# Covering a Basic Strand and a Helix on an NTF2-Family Protein

## The surface under the binder

The target is a nuclear transport factor 2 family protein from an Alphaproteobacteria bacterium, and the chain used here may be a single domain of it. The patch to be covered has three parts. One is a helix presenting Ala13, Glu16, Glu17, Val19, His20, Phe23 and Val24. Beside it lie strands carrying Lys73, Leu74, Met75, Pro76, Leu77 and Arg79, with Glu88, Phe90, Val91, Arg93 and Glu115 nearby. At the far edge sit Leu164, Lys165 and Asp168, close to Cys173. The surface is therefore mixed: greasy in the middle, with basic and acidic residues around it.

Target sequence: MNDIDLGRHSPSAVWEEHVHAEFVLKDADAILRTMVAEPYVFCIPSGMCAKGRAEVREFYARHFLPNIPSDLKLMPLSRATGSDRLVEEFVVRFTHSIRMDWILPDLPPTGRKAEFVLVAVIGFRHGKVSHEHIHWDHAALLGQLGFIDQPFAHAGVTSAARLLKLCDGFGVC

The binder is a 64-residue minibinder built from short helices.

Starting design: MVKFDEDDDAFDRRFKRRLNKKLKKVDKMSDEEFKEFLKTAKALEYQFLLSQFGDDDYFEERLQ

Helix 1 of the binder lay across the strands. Phe11 and Phe15 sat against Met75, Asp12 paired with Lys73 and Arg93, and Arg14 and Arg17 reached Asp168. Helix 3 covered the target's helix with Lys42, Leu44, Tyr46 and Gln47. Both the structures and the verdicts on binding below are computed from predicted complexes, not measured, so whether any of these designs binds is unknown.

## The first loop and the last helix

The first variant, D9L/S51A, changed two binder residues. Asp9, in the loop before helix 1, formed a salt bridge with the target's Arg93. Ser51, on helix 3, made only marginal contact with Lys73. Predicted binding was reduced, and the starting design stayed the best design so far. The variant's complex could not be modelled with confidence, so there are no new contacts to read. Leucine cannot pair with Arg93, which may have contributed, but the two substitutions were not separated.

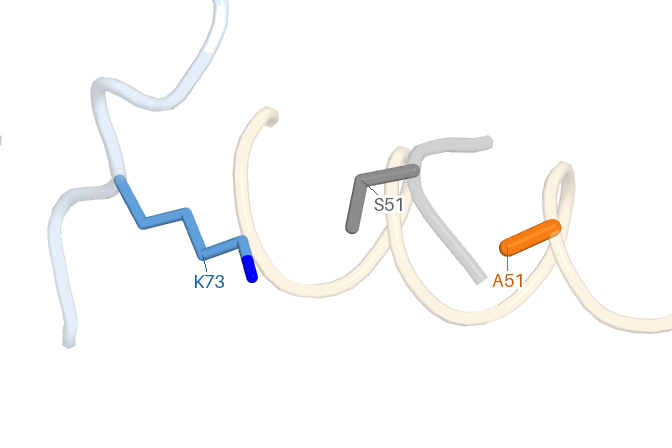
Close-up of S51A near the target's Lys73, with the old side chain in gray, the new one in orange and the target in blue, the variant laid onto the earlier design's pose. Dashes in these pictures mark polar contacts in a single prediction; the text follows the consensus of the predictions, so the two can differ.

R62Y altered helix 4, near the end of the binder. Arg62 rested against the target's His20 and also held it with a hydrogen bond from its own backbone. With tyrosine there, predicted affinity was lower, and the substitution was not kept. The placement of this variant was too uncertain to show what Tyr62 touched, so the contacts leave the result unexplained.

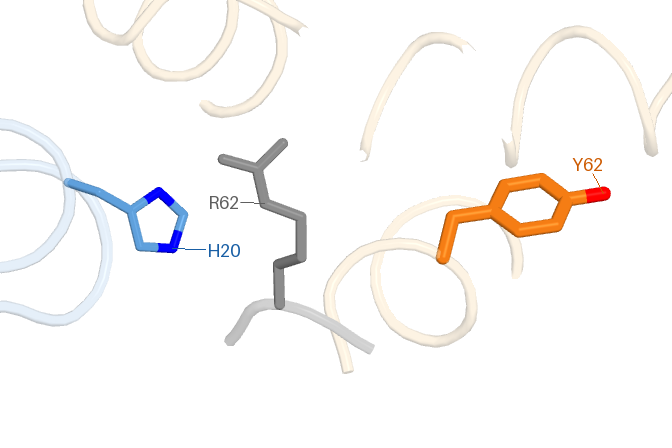
Close-up of R62Y beside the target's His20, the variant laid onto the earlier design's pose.

## Helix 1 and helix 3 against the target

F11R replaced an aromatic residue on helix 1 that lay against the target's Lys73, Met75 and Arg93. Predicted binding was reduced, and the starting design remained the one to beat. No reliable pose emerged for Arg11. A likely reason is charge: arginine would bring a positive group toward two target residues that are already positive.

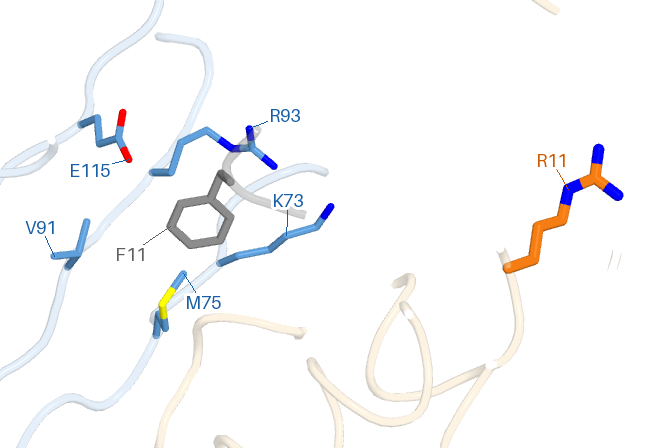
Close-up of F11R with the target's Lys73, Met75, Val91, Arg93 and Glu115, the variant laid onto the earlier design's pose.

Y46E moved to helix 3, where Tyr46 packed on His20 and Val24 of the target's helix. The glutamate variant had lower predicted affinity and was dropped. Its binding pose was again uncertain. Glutamate is charged and lacks an aromatic ring, so it probably suited Val24 poorly.

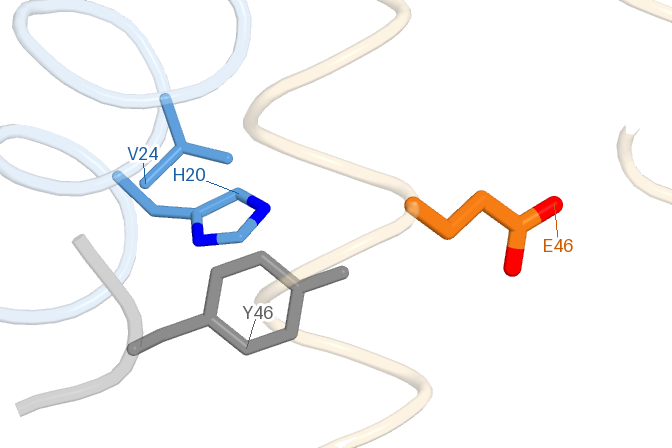
Close-up of Y46E with the target's His20 and Val24, the variant laid onto the earlier design's pose.

L44N/R62E changed helix 3 and helix 4 together. Leu44 filled a greasy spot made by the target's Val19, Leu74, Pro76 and Phe90, while Arg62 held His20 as before. Predicted binding was essentially unchanged, so the starting design was retained. The binder shifted in its modelled pose. Asn44 now lay against Glu16, Glu17 and His20, and Glu62 had no lasting contact. Asp9 lost its salt bridge with Arg93, Arg18 its hydrogen bond to the backbone of Cys173, and Lys42 its packing on Glu16. In exchange, the start of the binder picked up contacts: Met1 with Gln150, Val2 with Gln144, and Asp5 in a salt bridge with Lys165. These gains may have offset the losses, though the pairing hides what each substitution did.

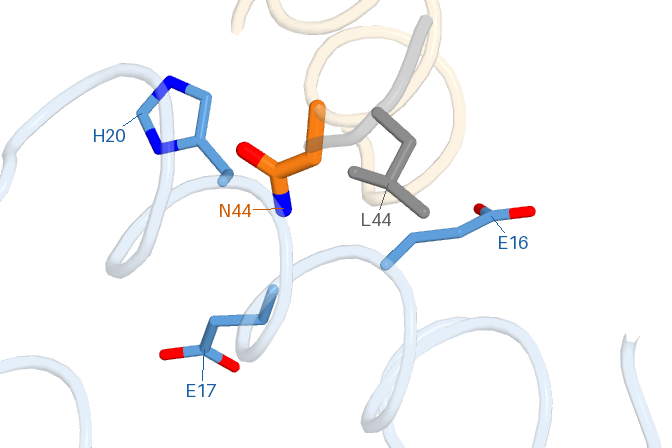
Close-up of L44N with the target's Glu16, Glu17 and His20, the old binder laid onto the new pose.

R17N took away a positive charge on helix 1 that had formed a salt bridge with the target's Asp168. Predicted binding was reduced, and Arg17 stayed in place. The model gave no dependable position for the asparagine. Being neutral, it could not have replaced the salt bridge, which is the simplest candidate for the loss.

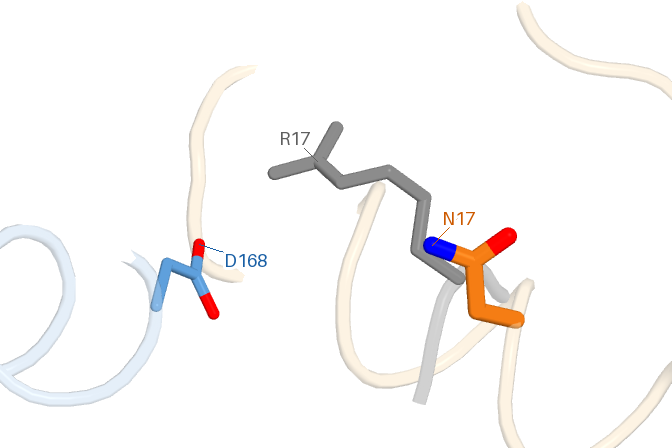
Close-up of R17N beside the target's Asp168.

K42N affected helix 3, where Lys42 packed on the target's Glu16 but also sat near Arg79, a residue of the same charge. Asparagine would remove both the attraction and the repulsion. Predicted affinity came out lower, and the starting design held its place. With no trustworthy pose for Asn42, the cause can only be suggested: losing a positive charge beside Glu16 may have cost more than easing the crowding near Arg79 returned.

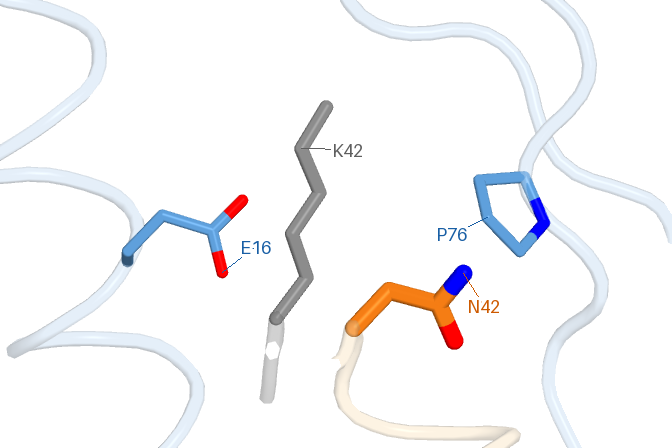
Close-up of K42N with the target's Glu16 and Pro76, the variant laid onto the earlier design's pose.

F11P/F48V trimmed two aromatic residues at once. Phe11 covered Lys73, Met75 and Arg93 from helix 1, and Phe48 covered Lys73 from helix 3. This variant also had reduced predicted binding and was set aside, its complex too poorly defined to compare contacts. Both replacements are smaller than phenylalanine, and proline tends to disturb helices, but the blame cannot be divided between them.

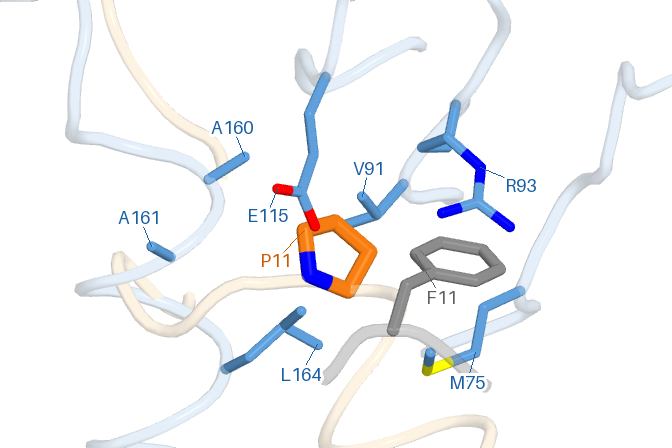
Close-up of F11P with the target's Met75, Val91, Arg93, Glu115, Ala160, Ala161 and Leu164, the variant laid onto the earlier design's pose.

L44A tested the Leu44 position by itself, cutting back the side chain that met Val19, Leu74, Pro76 and Phe90. Predicted affinity was lower, and leucine was kept. Ala44 could not be placed confidently, but its short side chain would probably have left much of that greasy spot uncovered.

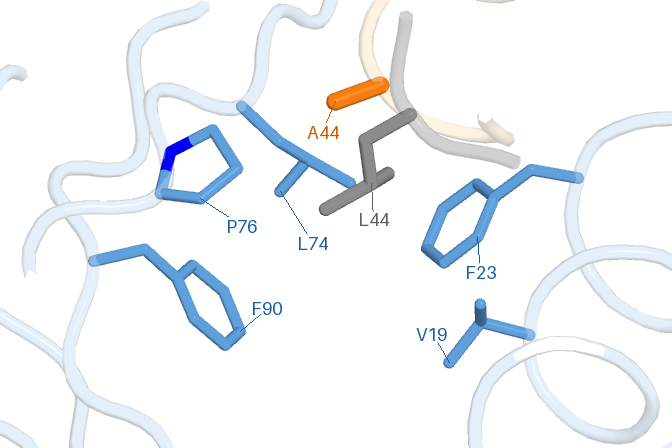
Close-up of L44A with the target's Val19, Phe23, Leu74, Pro76 and Phe90.

## Position 15 and its neighbors on helix 1

F15Y added a single hydroxyl group to an aromatic residue on helix 1. Phe15 had touched only Met75 on the target. Predicted binding was greatly improved, and this variant became the best design so far. Tyr15 packed along Lys73, Leu74, Met75 and Pro76, and its side chain formed a hydrogen bond to the backbone of Leu74. The whole pose moved as well: Phe11 reached Leu164 and Ala41 met Ala13 and Glu16, while Lys42 left Glu16 and Arg79, and Ala43 lost its backbone hydrogen bond to Glu16. The hydroxyl, which allows that new bond, probably helped.

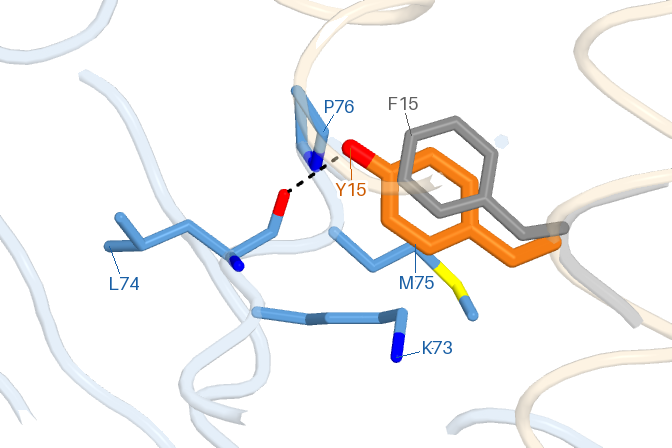
Close-up of F15Y with the target's Lys73, Leu74, Met75 and Pro76.

D12E/Y15R changed two neighbors on helix 1. Asp12 formed salt bridges with Lys73 and Arg93, and Tyr15 made the broad contact just described. Predicted binding was much reduced, so Asp12 and Tyr15 remained. Arg15 kept a hydrogen bond to the backbone of Leu74 but packed only on Met75. Glu12 scarcely reached its two basic partners, and Phe53 came away from Lys73. Arginine's positive charge near Lys73 may have been unwelcome, although this variant cannot separate that from the change at position 12.

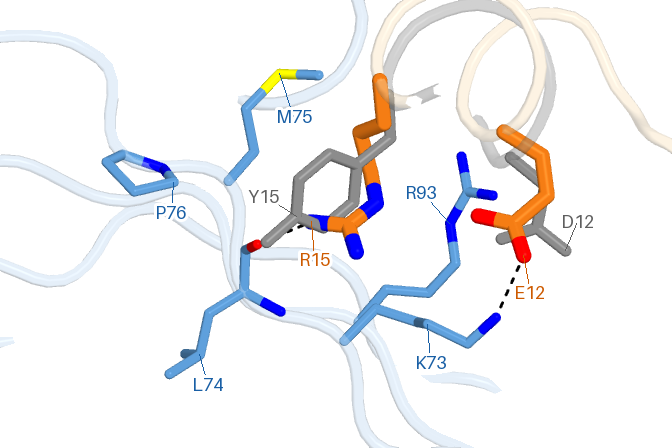
Close-up of D12E/Y15R with the target's Lys73, Leu74, Met75, Pro76 and Arg93.

F11L returned to position 11, where Phe11 now touched Lys73, Met75, Val91, Arg93 and Leu164. Predicted affinity was far lower, and phenylalanine stayed. The pose shifted, leaving Leu11 in contact with Leu164 alone, and Tyr15 lost its packing on Lys73 and Leu74. Leucine is greasy too, but it is smaller and has no aromatic ring, which may be why it covered so much less.

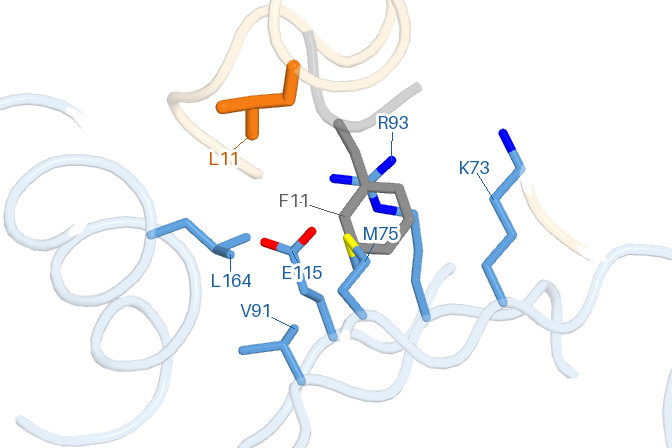
Close-up of F11L with the target's Lys73, Met75, Val91, Arg93, Glu115 and Leu164.

Y15G removed the whole side chain that packed on Lys73 through Pro76 and bonded to the backbone of Leu74. Predicted binding fell sharply, and Tyr15 was retained. Gly15 just grazed Met75. Asp12 lost its salt bridge with Lys73, and Arg14 no longer packed on Leu164 or Asp168. New contacts from Val2 to Lys113 and Gln144, and from Phe4 to Arg93, did not make up for this. Glycine has no side chain to fill the space, and it also loosens helices.

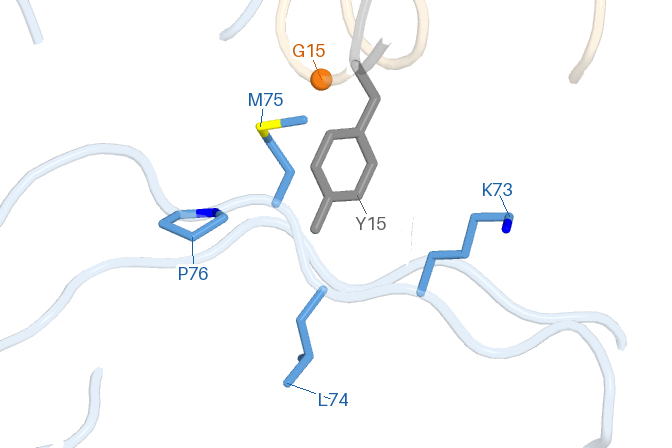
Close-up of Y15G with the target's Lys73, Leu74, Met75 and Pro76.

D5K/Y15F paired a loop residue that had no lasting target contact with the removal of Tyr15's hydroxyl. Predicted binding was again much reduced, and neither substitution was carried forward. Lys5 found no steady partner either, while Phe15 fell back to Met75 alone, without the hydrogen bond to Leu74. Y15F by itself would simply restore the starting design, already ranked far behind, so losing the tyrosine is enough to account for the drop. What D5K added is unclear.

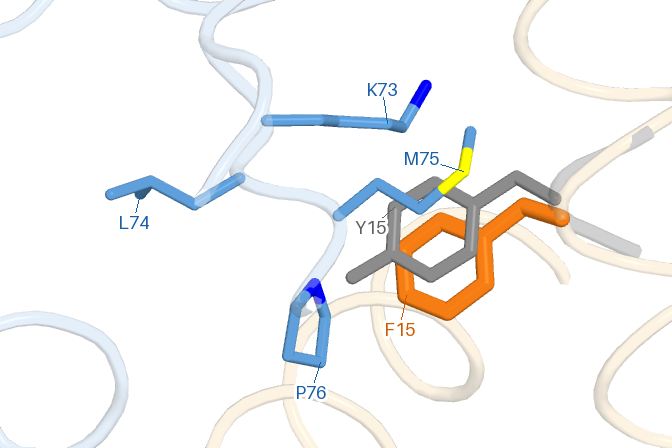
Close-up of Y15F with the target's Lys73, Leu74, Met75 and Pro76.

R18K swapped one positive residue for another on helix 1. Arg18's side chain had made a hydrogen bond to the backbone of Pro76. Predicted affinity was lower, and arginine stayed. Lys18 hovered at the edge of Met75 and Pro76. Arg14 gave up its packing on Leu164 and Asp168 for a hydrogen bond to the backbone of Val172, and Tyr15 lost contact with Lys73. Arginine can form more hydrogen bonds than lysine, so charge alone was probably not enough here.

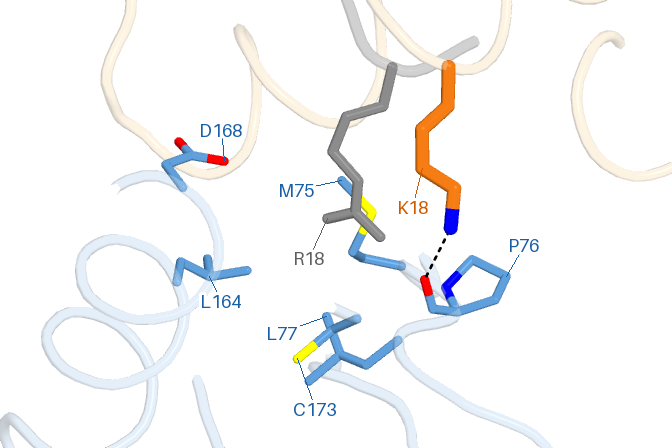
Close-up of R18K with the target's Met75, Pro76, Leu77, Leu164, Asp168 and Cys173.

Y15F/D55A again put phenylalanine at position 15, this time alongside a change in a loop after helix 3, where Asp55 had no steady target contact. Since Phe15 was the original residue, this variant differed from the starting design only at position 55. Predicted binding was improved, and it became the best design so far. Phe15 now packed on Lys73, Leu74, Met75 and Pro76, just as Tyr15 had, though without the hydrogen bond, and Gln52 gained contact with Leu74. Set against the starting design, the gain belongs to D55A. Yet Ala55 touched nothing on the target, so the contacts do not explain how it helped.

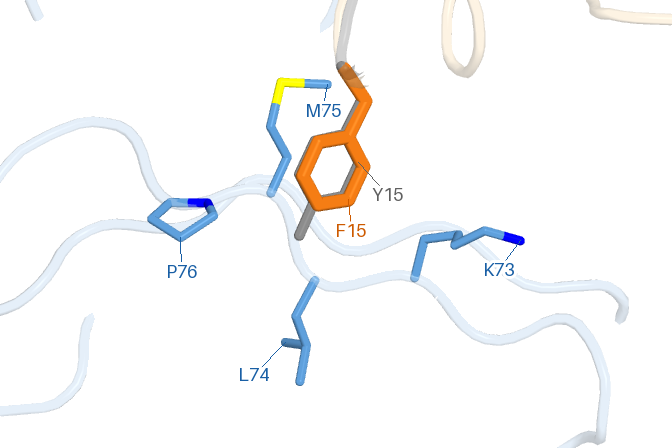
Close-up of Y15F with the target's Lys73, Leu74, Met75 and Pro76.

## Helix 3 beside Glu16, and the strand edge

E45Y replaced a helix 3 glutamate that packed on the target's Glu16 despite sharing its negative charge. Predicted affinity was higher, and Tyr45 was carried forward in the new best design so far. The tyrosine packed on Glu16 and Val19 and formed a hydrogen bond with Glu88. Lys42 gained a backbone hydrogen bond to Glu16, while Ala41 moved off that residue. Relief of the repulsion between two acids, together with the added aromatic contact, is a plausible reason.

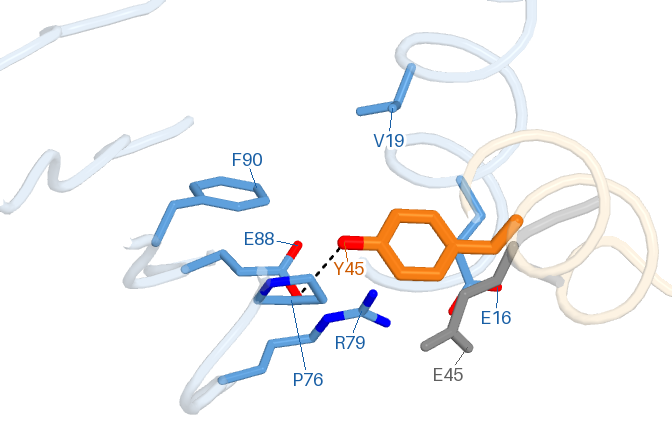
Close-up of E45Y with the target's Glu16, Val19, Pro76, Arg79, Glu88 and Phe90.

R17E/L49M combined a charge reversal on helix 1 with a mild change on helix 3. In this pose Arg17 was only just within reach of Asp168, and Leu49 packed on Pro76. Predicted binding was unchanged, so the best design so far stood. Glu17 had no lasting contact, and Met49 still packed on Pro76. Arg18 gained Leu77, while Phe48 lost Leu74. Leucine and methionine are both greasy and similar in size, which fits the steady contact at position 49.

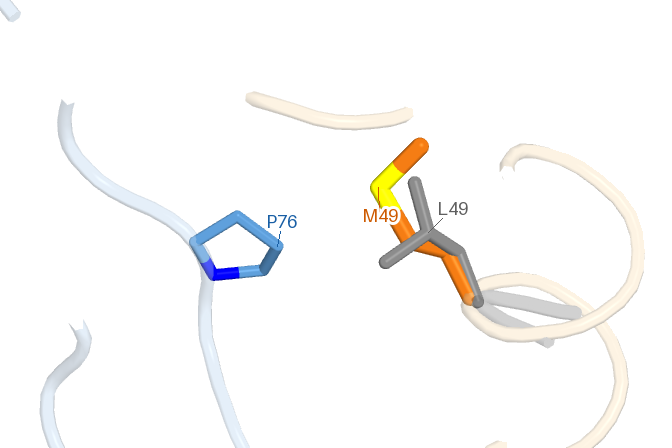
Close-up of L49M beside the target's Pro76.

## Asp12 and the two basic residues

D12E, now tried alone, lengthened the acid that paired with Lys73 and Arg93. Predicted binding was much reduced, and Asp12 was kept. Glu12 held both salt bridges, but its surroundings changed: Phe11 left Lys73 and Arg93 for Leu77, Arg14 lost Leu164, and Asp9 came near Glu115, which is also negative. Gln47 gained contact with His20. The longer side chain may have fitted badly beside Phe11, even with the same charge.

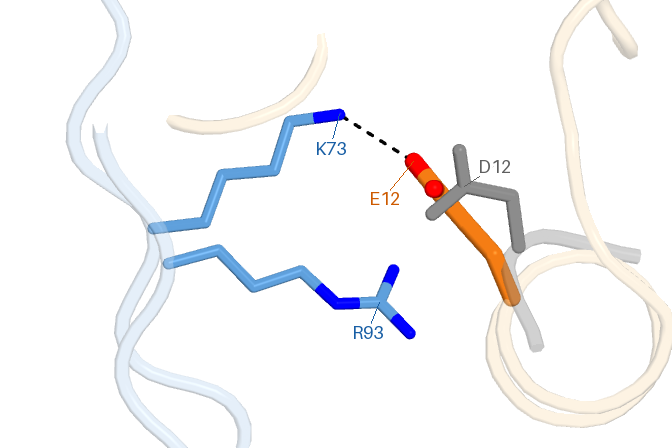
Close-up of D12E with the target's Lys73 and Arg93, the old binder laid onto the new pose.

## The finished complex

The best design overall was the one that gained E45Y. It differs from the starting design by just two substitutions, E45Y and D55A, and its predicted binding is greatly improved over that starting point.

Final design: MVKFDEDDDAFDRRFKRRLNKKLKKVDKMSDEEFKEFLKTAKALYYQFLLSQFGADDYFEERLQ

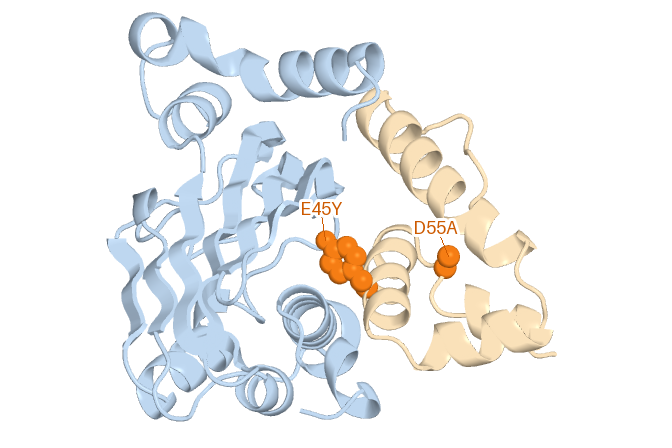
The whole final complex, with the target in pale blue, the binder in pale orange and the side chains that differ from the starting design as orange spheres.

## What this target wants from a binder

The predictions favor a helix 1 with aromatic residues at positions 11 and 15. Phe11 spans Met75, Val91 and the basic residues beside them; leucine and arginine each did worse there, as did proline in a paired change. Position 15 wants an aromatic ring over Lys73 to Pro76. Tyrosine was far better in the original setting, but phenylalanine served well once Asp55 had become alanine. Glycine failed there, and arginine did so in a paired change.

Between them, position 12 needs a negative charge for Lys73 and Arg93, and specifically aspartate, since glutamate lost heavily even when it kept the salt bridges. Asp9 also pairs with Arg93, though its only test came with a second substitution. Arg18 is favored over lysine. Arg17 mattered in the starting pose, but seemed dispensable later, when its change was paired with L49M.

On helix 3, the predictions favor tyrosine at positions 45 and 46, lysine over asparagine at 42, and something larger than alanine at 44. Asparagine at 44 was tolerated only alongside R62E. At position 62, tyrosine was worse than arginine.

The main things to avoid are an acid facing Glu16, extra positive charge near Lys73 and Arg93, and small residues where the greasy center needs covering. Position 55 adds a caution: a residue with no target contact can still change the prediction for reasons the contacts do not show.